# Antibody Fv swaps against a DUF370 protein

The target is a DUF370 domain-containing protein from Amygdalobacter.

Target sequence: MYIDIGGNIWIEHKKIVAVFDLDSITEAAKNKSGQFLHYAAENARLIPAEPESLPLSLVLTVRAAYLSPYNSRKLIERMRRS

Starting Fv, numbered sequentially along each chain: VH: QVQLQESGPGLVKPSQTLSLTCSFSGFSFNSKRMRIGWIRQPSGKGLEWLAHIYYDDDKDYNPSLKSRLTISKDTSKNQVSLKITSVTAADTAVYFCARSYLFGYDKVDWGQGTLVTVSS VL: DIQMTQSTSSLSASVGDRVTITCRASQDVGYFLSWYQQKPGKAVKLLIYYLNYLKSGVPSRFSGSGSGTDYTLTISSLQQEDFATYFCLQYFDNPYTFGQGTKLEIK

Modelled complex:
């Protein structure tokens, strides 16, 4: 089952390791914003799913970290339907 | 249309406090990751980031200048202010304000800049 | 603090030339690098963000790349309007820091 994470990017549900809500990760991210994404992505390739959209979630897989325009709740709901 | 306009004193004497105001229009300061900050550029030199203030009043300062900087906002006036205490000739620069978003690094809007000269 | 160094302060080039502008970081900043254009009397303009993503409305002749601590902005065929000063910016860690700038001048 594949999950739409924005930008016509579909990720197999079982390959999703974690989903982080970017609006909730403010204090640590404010001081070390790029470093935060780097550490959260565990050196994985960073891919903005929709480059012109403000991302709402970070979707981690073993191969890449995606900046998704969908919030984490919406993505979790999509994963439950699959 | 997003617009930011800097205003400042033009000329400030050494040891005084420099006060700058960024007036903005075309948006509301109402998003969790939106921030308005200050960048300066000495004549013929590179840009230096000074500070950001977020919608929720959280603030980030350049550590090398933090003891001299105070950033604040007045959302009812659509303004963000920066104060720099104990100025010297090294603080002579064009001062820019800019809107940006944490994790939305393509979303940047700059003002035109205002020159401040520190001189006796 | 992460230092960003643009060792070339000025470049001369002709319209139609391929131009590369280099920025070196004191440590790997990965994807957390942008390129800006500055012209006298105009607002600073974002060209490239996240290392190699083109800002909407910026001509496709601009591109960015990086390897290790070396980052480049490339203009594939220089146009008259591209004569300006170009800065890199890192946002991997606070304080955010800029390169000193490279002024691109008409030959």

Every structure and binding effect here is computed, and none is measured.

## Heavy-chain R33Y, light-chain Y53M + F92Y

Predicted binding is much weaker, with no reliable pose. In the starting design, heavy-chain Arg33 in CDR-H1 forms a salt bridge with target Asp23 and hydrogen-bonds to the target's Pro55 backbone. Tyrosine cannot supply that charge, a plausible cost. The light-chain swaps also alter contacts with target Pro48 and His38.

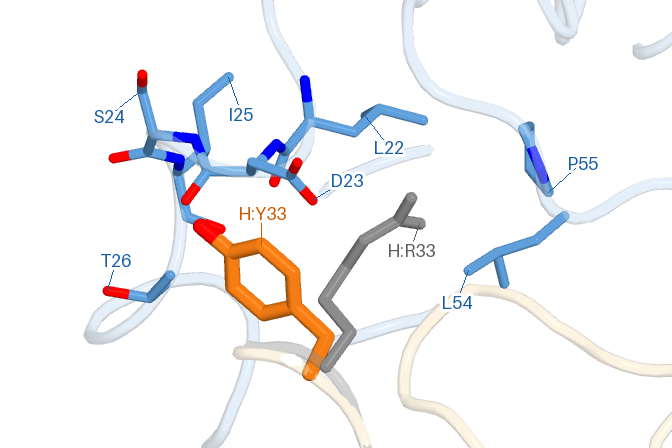
Heavy-chain R33Y laid onto the earlier pose near Asp23 and Pro55, with the old side chain gray, the new one orange and target residues blue. Throughout, dashed lines are the polar contacts of just the one model drawn; the text follows the consensus of the predictions, so the two can differ.

## Heavy-chain R33V + Y101W + G104V

This candidate also has much weaker predicted binding and no dependable placement. Valine removes the charge facing target Asp23. In CDR-H3, heavy-chain Tyr101 rests on target Leu54 and Gly104 grazes it, so enlarging both may crowd the loop.

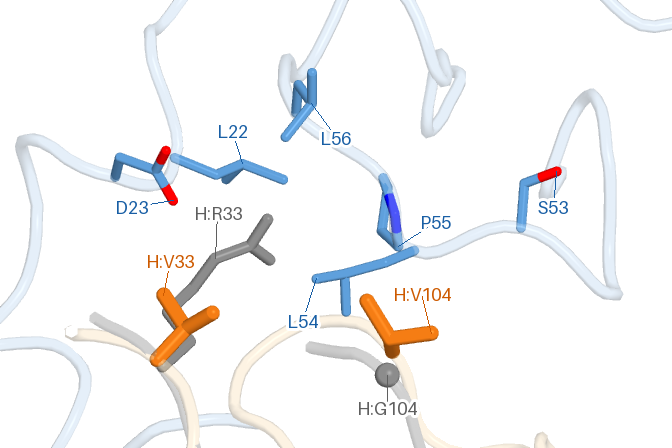
Heavy-chain R33V + G104V laid onto the earlier pose near target Asp23, Leu54 and Pro55.

## Heavy-chain Y54M + Y105M, light-chain L54T

Predicted binding falls sharply, and the pose is uncertain. Heavy-chain Tyr54 lies against target Lys30, while heavy-chain Tyr105 hydrogen-bonds to target Ser33. Methionine offers neither a flat ring nor a hydroxyl, which may explain the loss. Light-chain Leu54 has no consistent contact to lose.

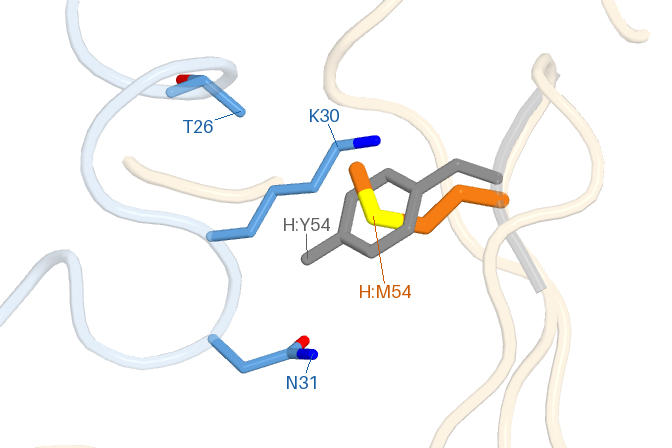
Heavy-chain Y54M beside target Thr26, Lys30 and Asn31.

## Heavy-chain G104K, light-chain Y31W + Y49L

The result is much weaker predicted binding, without a trustworthy pose. Lysine puts a long, charged side chain where heavy-chain Gly104 skims target Leu54 and Pro55. Light-chain Leu49 cannot reproduce the tyrosine's hydrogen bond to the target's Pro51 backbone, and Trp31 adds bulk beside target Arg45 and Leu46.

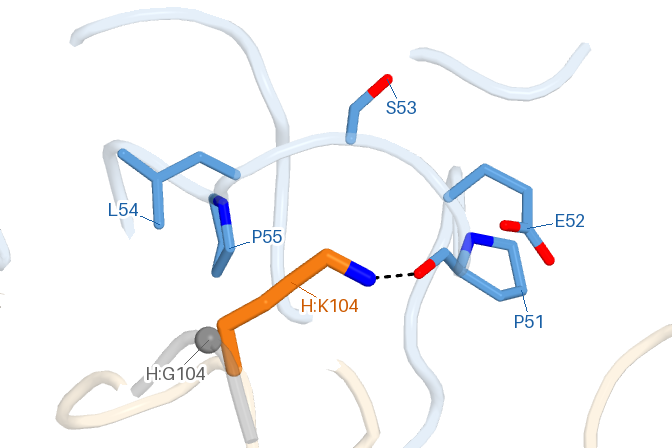
Heavy-chain G104K near target Glu52, Leu54 and Pro55.

## Heavy-chain S31R + Y101F, light-chain F32L

Predicted binding is much stronger, and this candidate becomes the working design. Heavy-chain Arg31 just reaches target Leu54, while Phe101 keeps the ring contact there. In CDR-L1, light-chain Leu32 stays on target Gly34 but trades Leu37 and Leu46 for His38.

Heavy-chain Phe103 gains target Thr26, and heavy-chain Lys107 moves its backbone hydrogen bonding from target Glu52 to Pro51 and Ser53. The loops may be seating better, though no single swap can be credited.

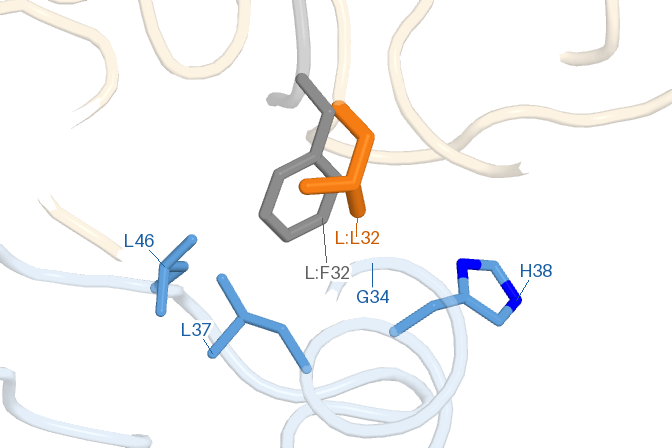
Light-chain F32L among target Gly34, Leu37, His38 and Leu46.

## Heavy-chain R33T + Y54M + D56L

Against the new working design, predicted binding is far weaker. Heavy-chain Thr33 loses the salt bridge to target Asp23, Met54 only brushes target Lys30, and Leu56 gives up a salt bridge to that lysine. Heavy-chain Arg31 picks up Asp23, apparently too little compensation.

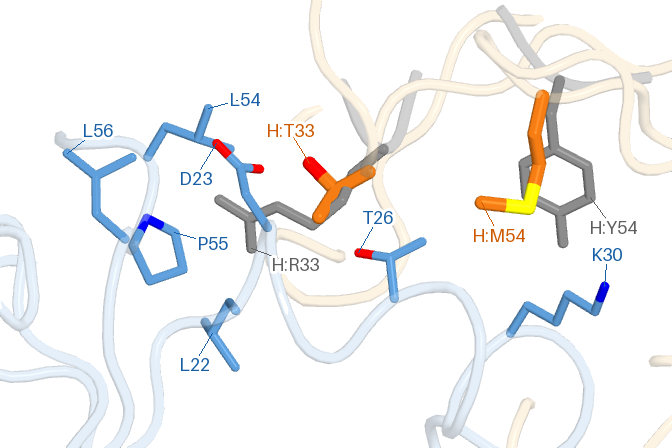
Heavy-chain R33T + Y54M near target Asp23, Thr26 and Lys30.

## Heavy-chain D56E, light-chain L32A + Y53L

Predicted binding weakens. Heavy-chain Glu56 preserves the salt bridge to target Lys30, but neighboring Asp58 now sits near target Glu27, a potentially repulsive pairing. Light-chain Ala32 loses target His38. Light-chain Leu53 still touches target Pro48, without the tyrosine's hydrogen bond to the Leu46 backbone.

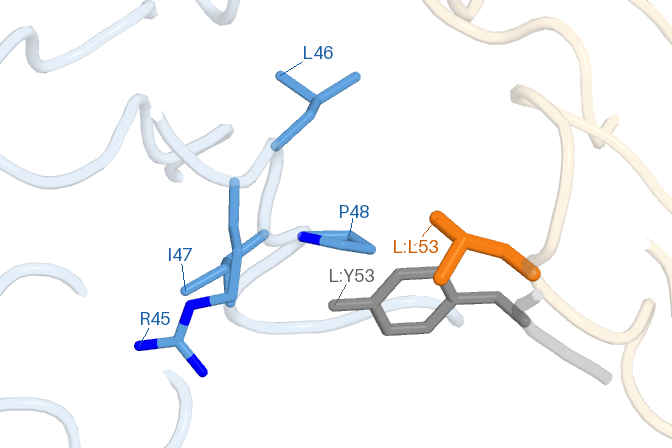
Light-chain Y53L beside target Leu46 and Pro48.

## Heavy-chain L102W, light-chain Y31I + Y53I

This combination gives much weaker predicted binding. Heavy-chain Trp102 leaves target Lys30 for Ser33, Gly34 and Leu37, and the pose shifts. Heavy-chain Phe103 loses target Thr26 and Ser33, suggesting that the larger ring displaces its neighbor. Light-chain Ile31 loses target Arg45, and Ile53 slides from target Pro48 to Pro51.

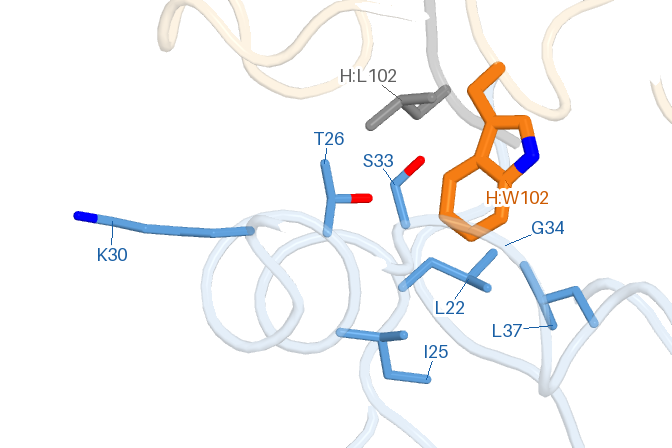
Heavy-chain L102W among target Thr26, Lys30, Ser33 and Leu37.

## Heavy-chain K32N, light-chain G30Q + Y91Q

A large drop in predicted binding follows. Heavy-chain Asn32 still touches target Asp23 but lacks the lysine's salt bridge to Glu27, so positive charge may matter beside this acidic pair. Both light-chain glutamines make only glancing contacts, like the residues they replace.

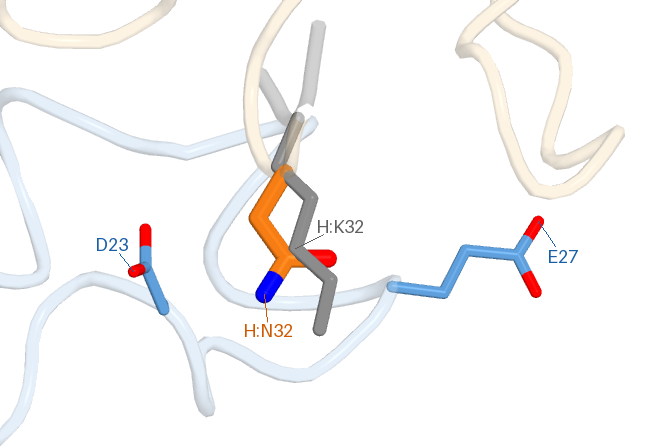
Heavy-chain K32N beside target Asp23 and Glu27.

## Heavy-chain Y54R + L102P, light-chain Y53R

Predicted binding is far weaker, and no convincing pose emerges. Both arginines introduce positive charge near basic target residues, Lys30 for the heavy chain and Arg45 for the light chain. Proline may also distort CDR-H3 where heavy-chain Leu102 meets target Thr26 and Lys30.

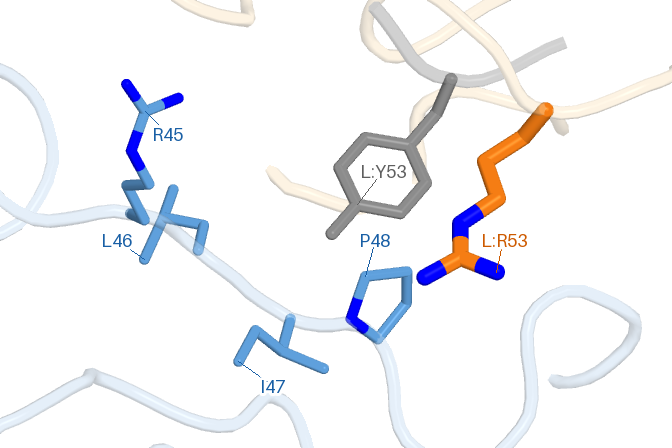
Light-chain Y53R near target Arg45, Leu46 and Pro48.

## Heavy-chain F103W + G104L, light-chain Y31S

Predicted binding is weaker for this candidate. Heavy-chain Trp103 hydrogen-bonds to target Thr26, Leu104 contacts target Glu52 through Leu54, and light-chain Ser31 bonds to the target's Leu46 backbone. However, the pose moves, heavy-chain Phe101 and Leu102 lose contacts, and heavy-chain Asp106 approaches the like-charged target Glu52. Added bulk seems to gain local contacts at the expense of overall fit.

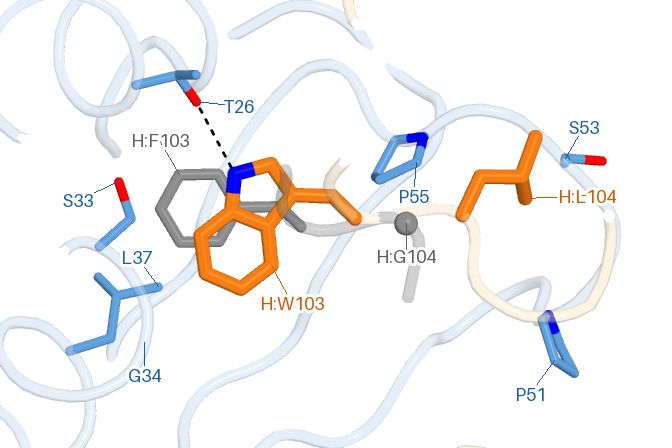
Heavy-chain F103W + G104L near target Thr26, Leu37, Ser53 and Pro55.

## Heavy-chain R31Y, light-chain Y53M + N94S

Predicted binding is essentially unchanged, so the working design stays. Heavy-chain Tyr31 gains a hydrogen bond to target Asp23. Light-chain Met53 keeps target Pro48 but loses the Leu46 backbone bond, and Ser94 drops a faint contact with target Asn31. The swaps may be individually mild or may offset one another.

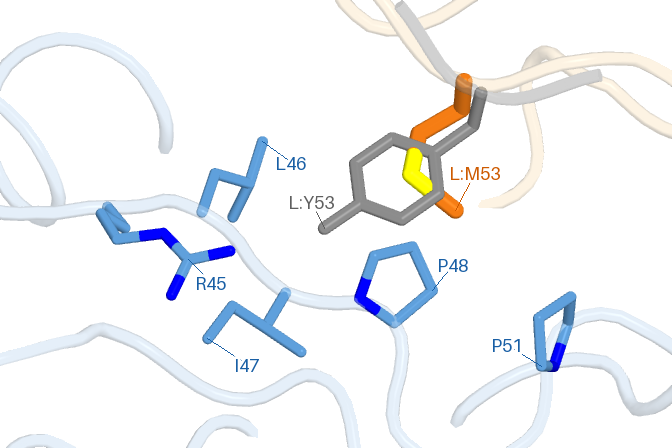
Light-chain Y53M beside target Leu46, Pro48 and Pro51.

## Heavy-chain F103N, light-chain G30S + Y53F

Much weaker binding is predicted, with the pose unresolved. Heavy-chain Phe103 occupies a largely hydrophobic patch of target Leu22, Thr26, Ser33, Phe36 and Leu37, which small, polar asparagine probably fills poorly. Light-chain Phe53 lacks the hydroxyl that bonds to target Leu46, and Ser30 adds a side chain near target His38.

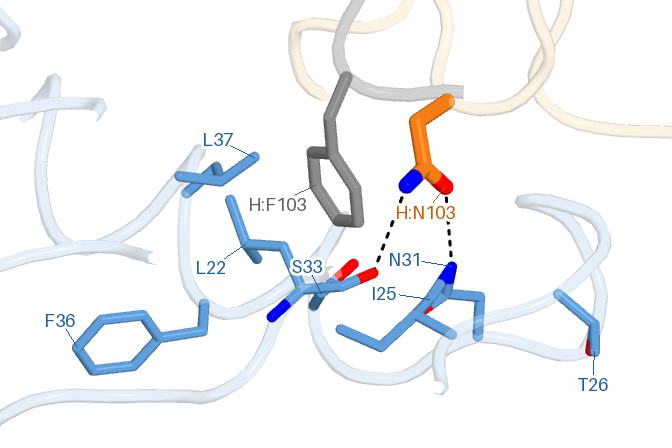
Heavy-chain F103N among target Leu22, Thr26, Phe36 and Leu37.

## Heavy-chain R31L + R33L + Y54W

Predicted binding drops steeply, and the Fv has no clear placement. The leucines strip two positive charges from CDR-H1 near target Asp23, while tryptophan enlarges the ring against target Lys30. Every replacement of heavy-chain Arg33 or Tyr54 has fared poorly, although always alongside other swaps.

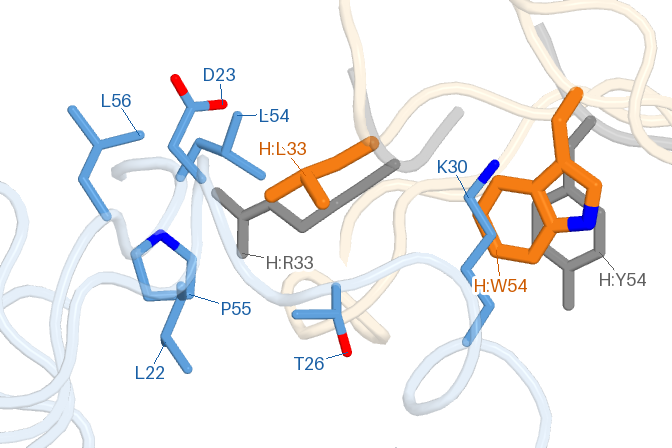
Heavy-chain R33L + Y54W near target Asp23, Lys30 and Leu54.

## Heavy-chain F101Y, light-chain Y31T + Y91F

Here predicted binding is much weaker. Light-chain Thr31 loses target Arg45 and only grazes Leu46. Heavy-chain Tyr101 still meets target Leu54, light-chain Phe91 still skims target Gly34, and heavy-chain Phe103 loses target Thr26. The missing light-chain ring may contribute, but these modest changes do not fully explain the decline.

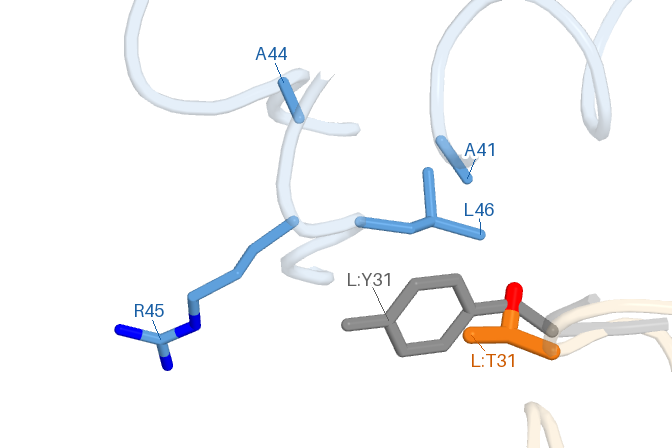
Light-chain Y31T near target Arg45 and Leu46.

## Heavy-chain F103H + K107R, light-chain L51E

Predicted binding is stronger, and all three swaps join the working design. Light-chain Glu51 turns a noncontacting CDR-L2 position into a salt bridge with target Arg45. Heavy-chain His103 loses target Leu22 and Phe36 but keeps a ring against Thr26 and Leu37 and hydrogen-bonds to Ser33.

Heavy-chain Arg107 stays on target Leu54 and bonds to the Glu52 backbone in place of Pro51 and Ser53. Heavy-chain His52 and Tyr54 also gain hydrogen bonds to target Asn31. These polar gains plausibly outweigh the lost packing, though the swaps' separate contributions are unknown.

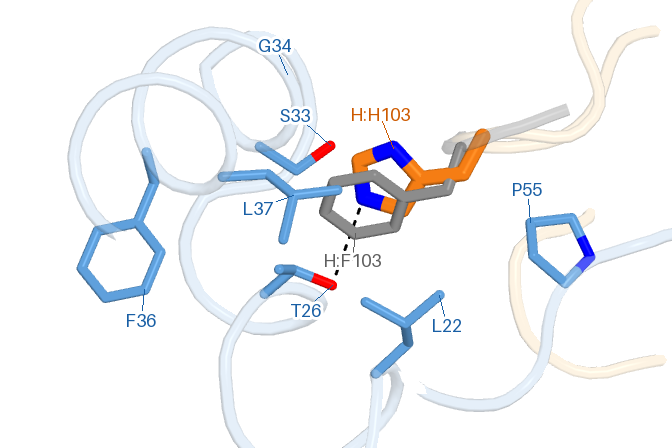
Heavy-chain F103H among target Thr26, Ser33 and Leu37.

## The final design and what the target favors

The best design carries heavy-chain S31R + Y101F + F103H + K107R and light-chain F32L + L51E. Its predicted binding is much stronger than the start's, with a confidently modelled interface.

Final sequence: VH: QVQLQESGPGLVKPSQTLSLTCSFSGFSFNRKRMRIGWIRQPSGKGLEWLAHIYYDDDKDYNPSLKSRLTISKDTSKNQVSLKITSVTAADTAVYFCARSFLHGYDRVDWGQGTLVTVSS VL: DIQMTQSTSSLSASVGDRVTITCRASQDVGYLLSWYQQKPGKAVKLLIYYENYLKSGVPSRFSGSGSGTDYTLTISSLQQEDFATYFCLQYFDNPYTFGQGTKLEIK

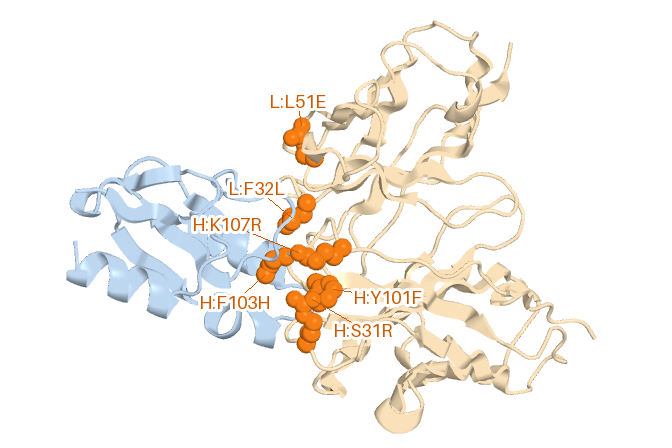
The final complex, with the target pale blue, the binder pale orange and side chains that differ from the start as orange spheres.

Because swaps always come in groups, these preferences are inferences. The predictions favor complementary charges: heavy-chain Arg33 for target Asp23, heavy-chain Asp56 and Asp58 for target Lys30, and light-chain Glu51 for target Arg45. They also favor keeping heavy-chain Lys32 beside the target's acidic helix and Tyr54 against target Lys30 and Asn31.

In CDR-H3, they favor phenylalanine at 101 against target Leu54, leucine at 102, a medium-sized ring such as histidine at 103, glycine at 104 and a long basic side chain at 107. On the light chain, they favor Tyr31 against target Arg45, Leu32 against target Gly34, and tyrosine or possibly methionine at 53 against target Pro48.

The changes to avoid are removing the heavy-chain charge pairs, adding bulk at heavy-chain positions 102 to 104, and replacing the ring at heavy-chain 103 with a small polar side chain.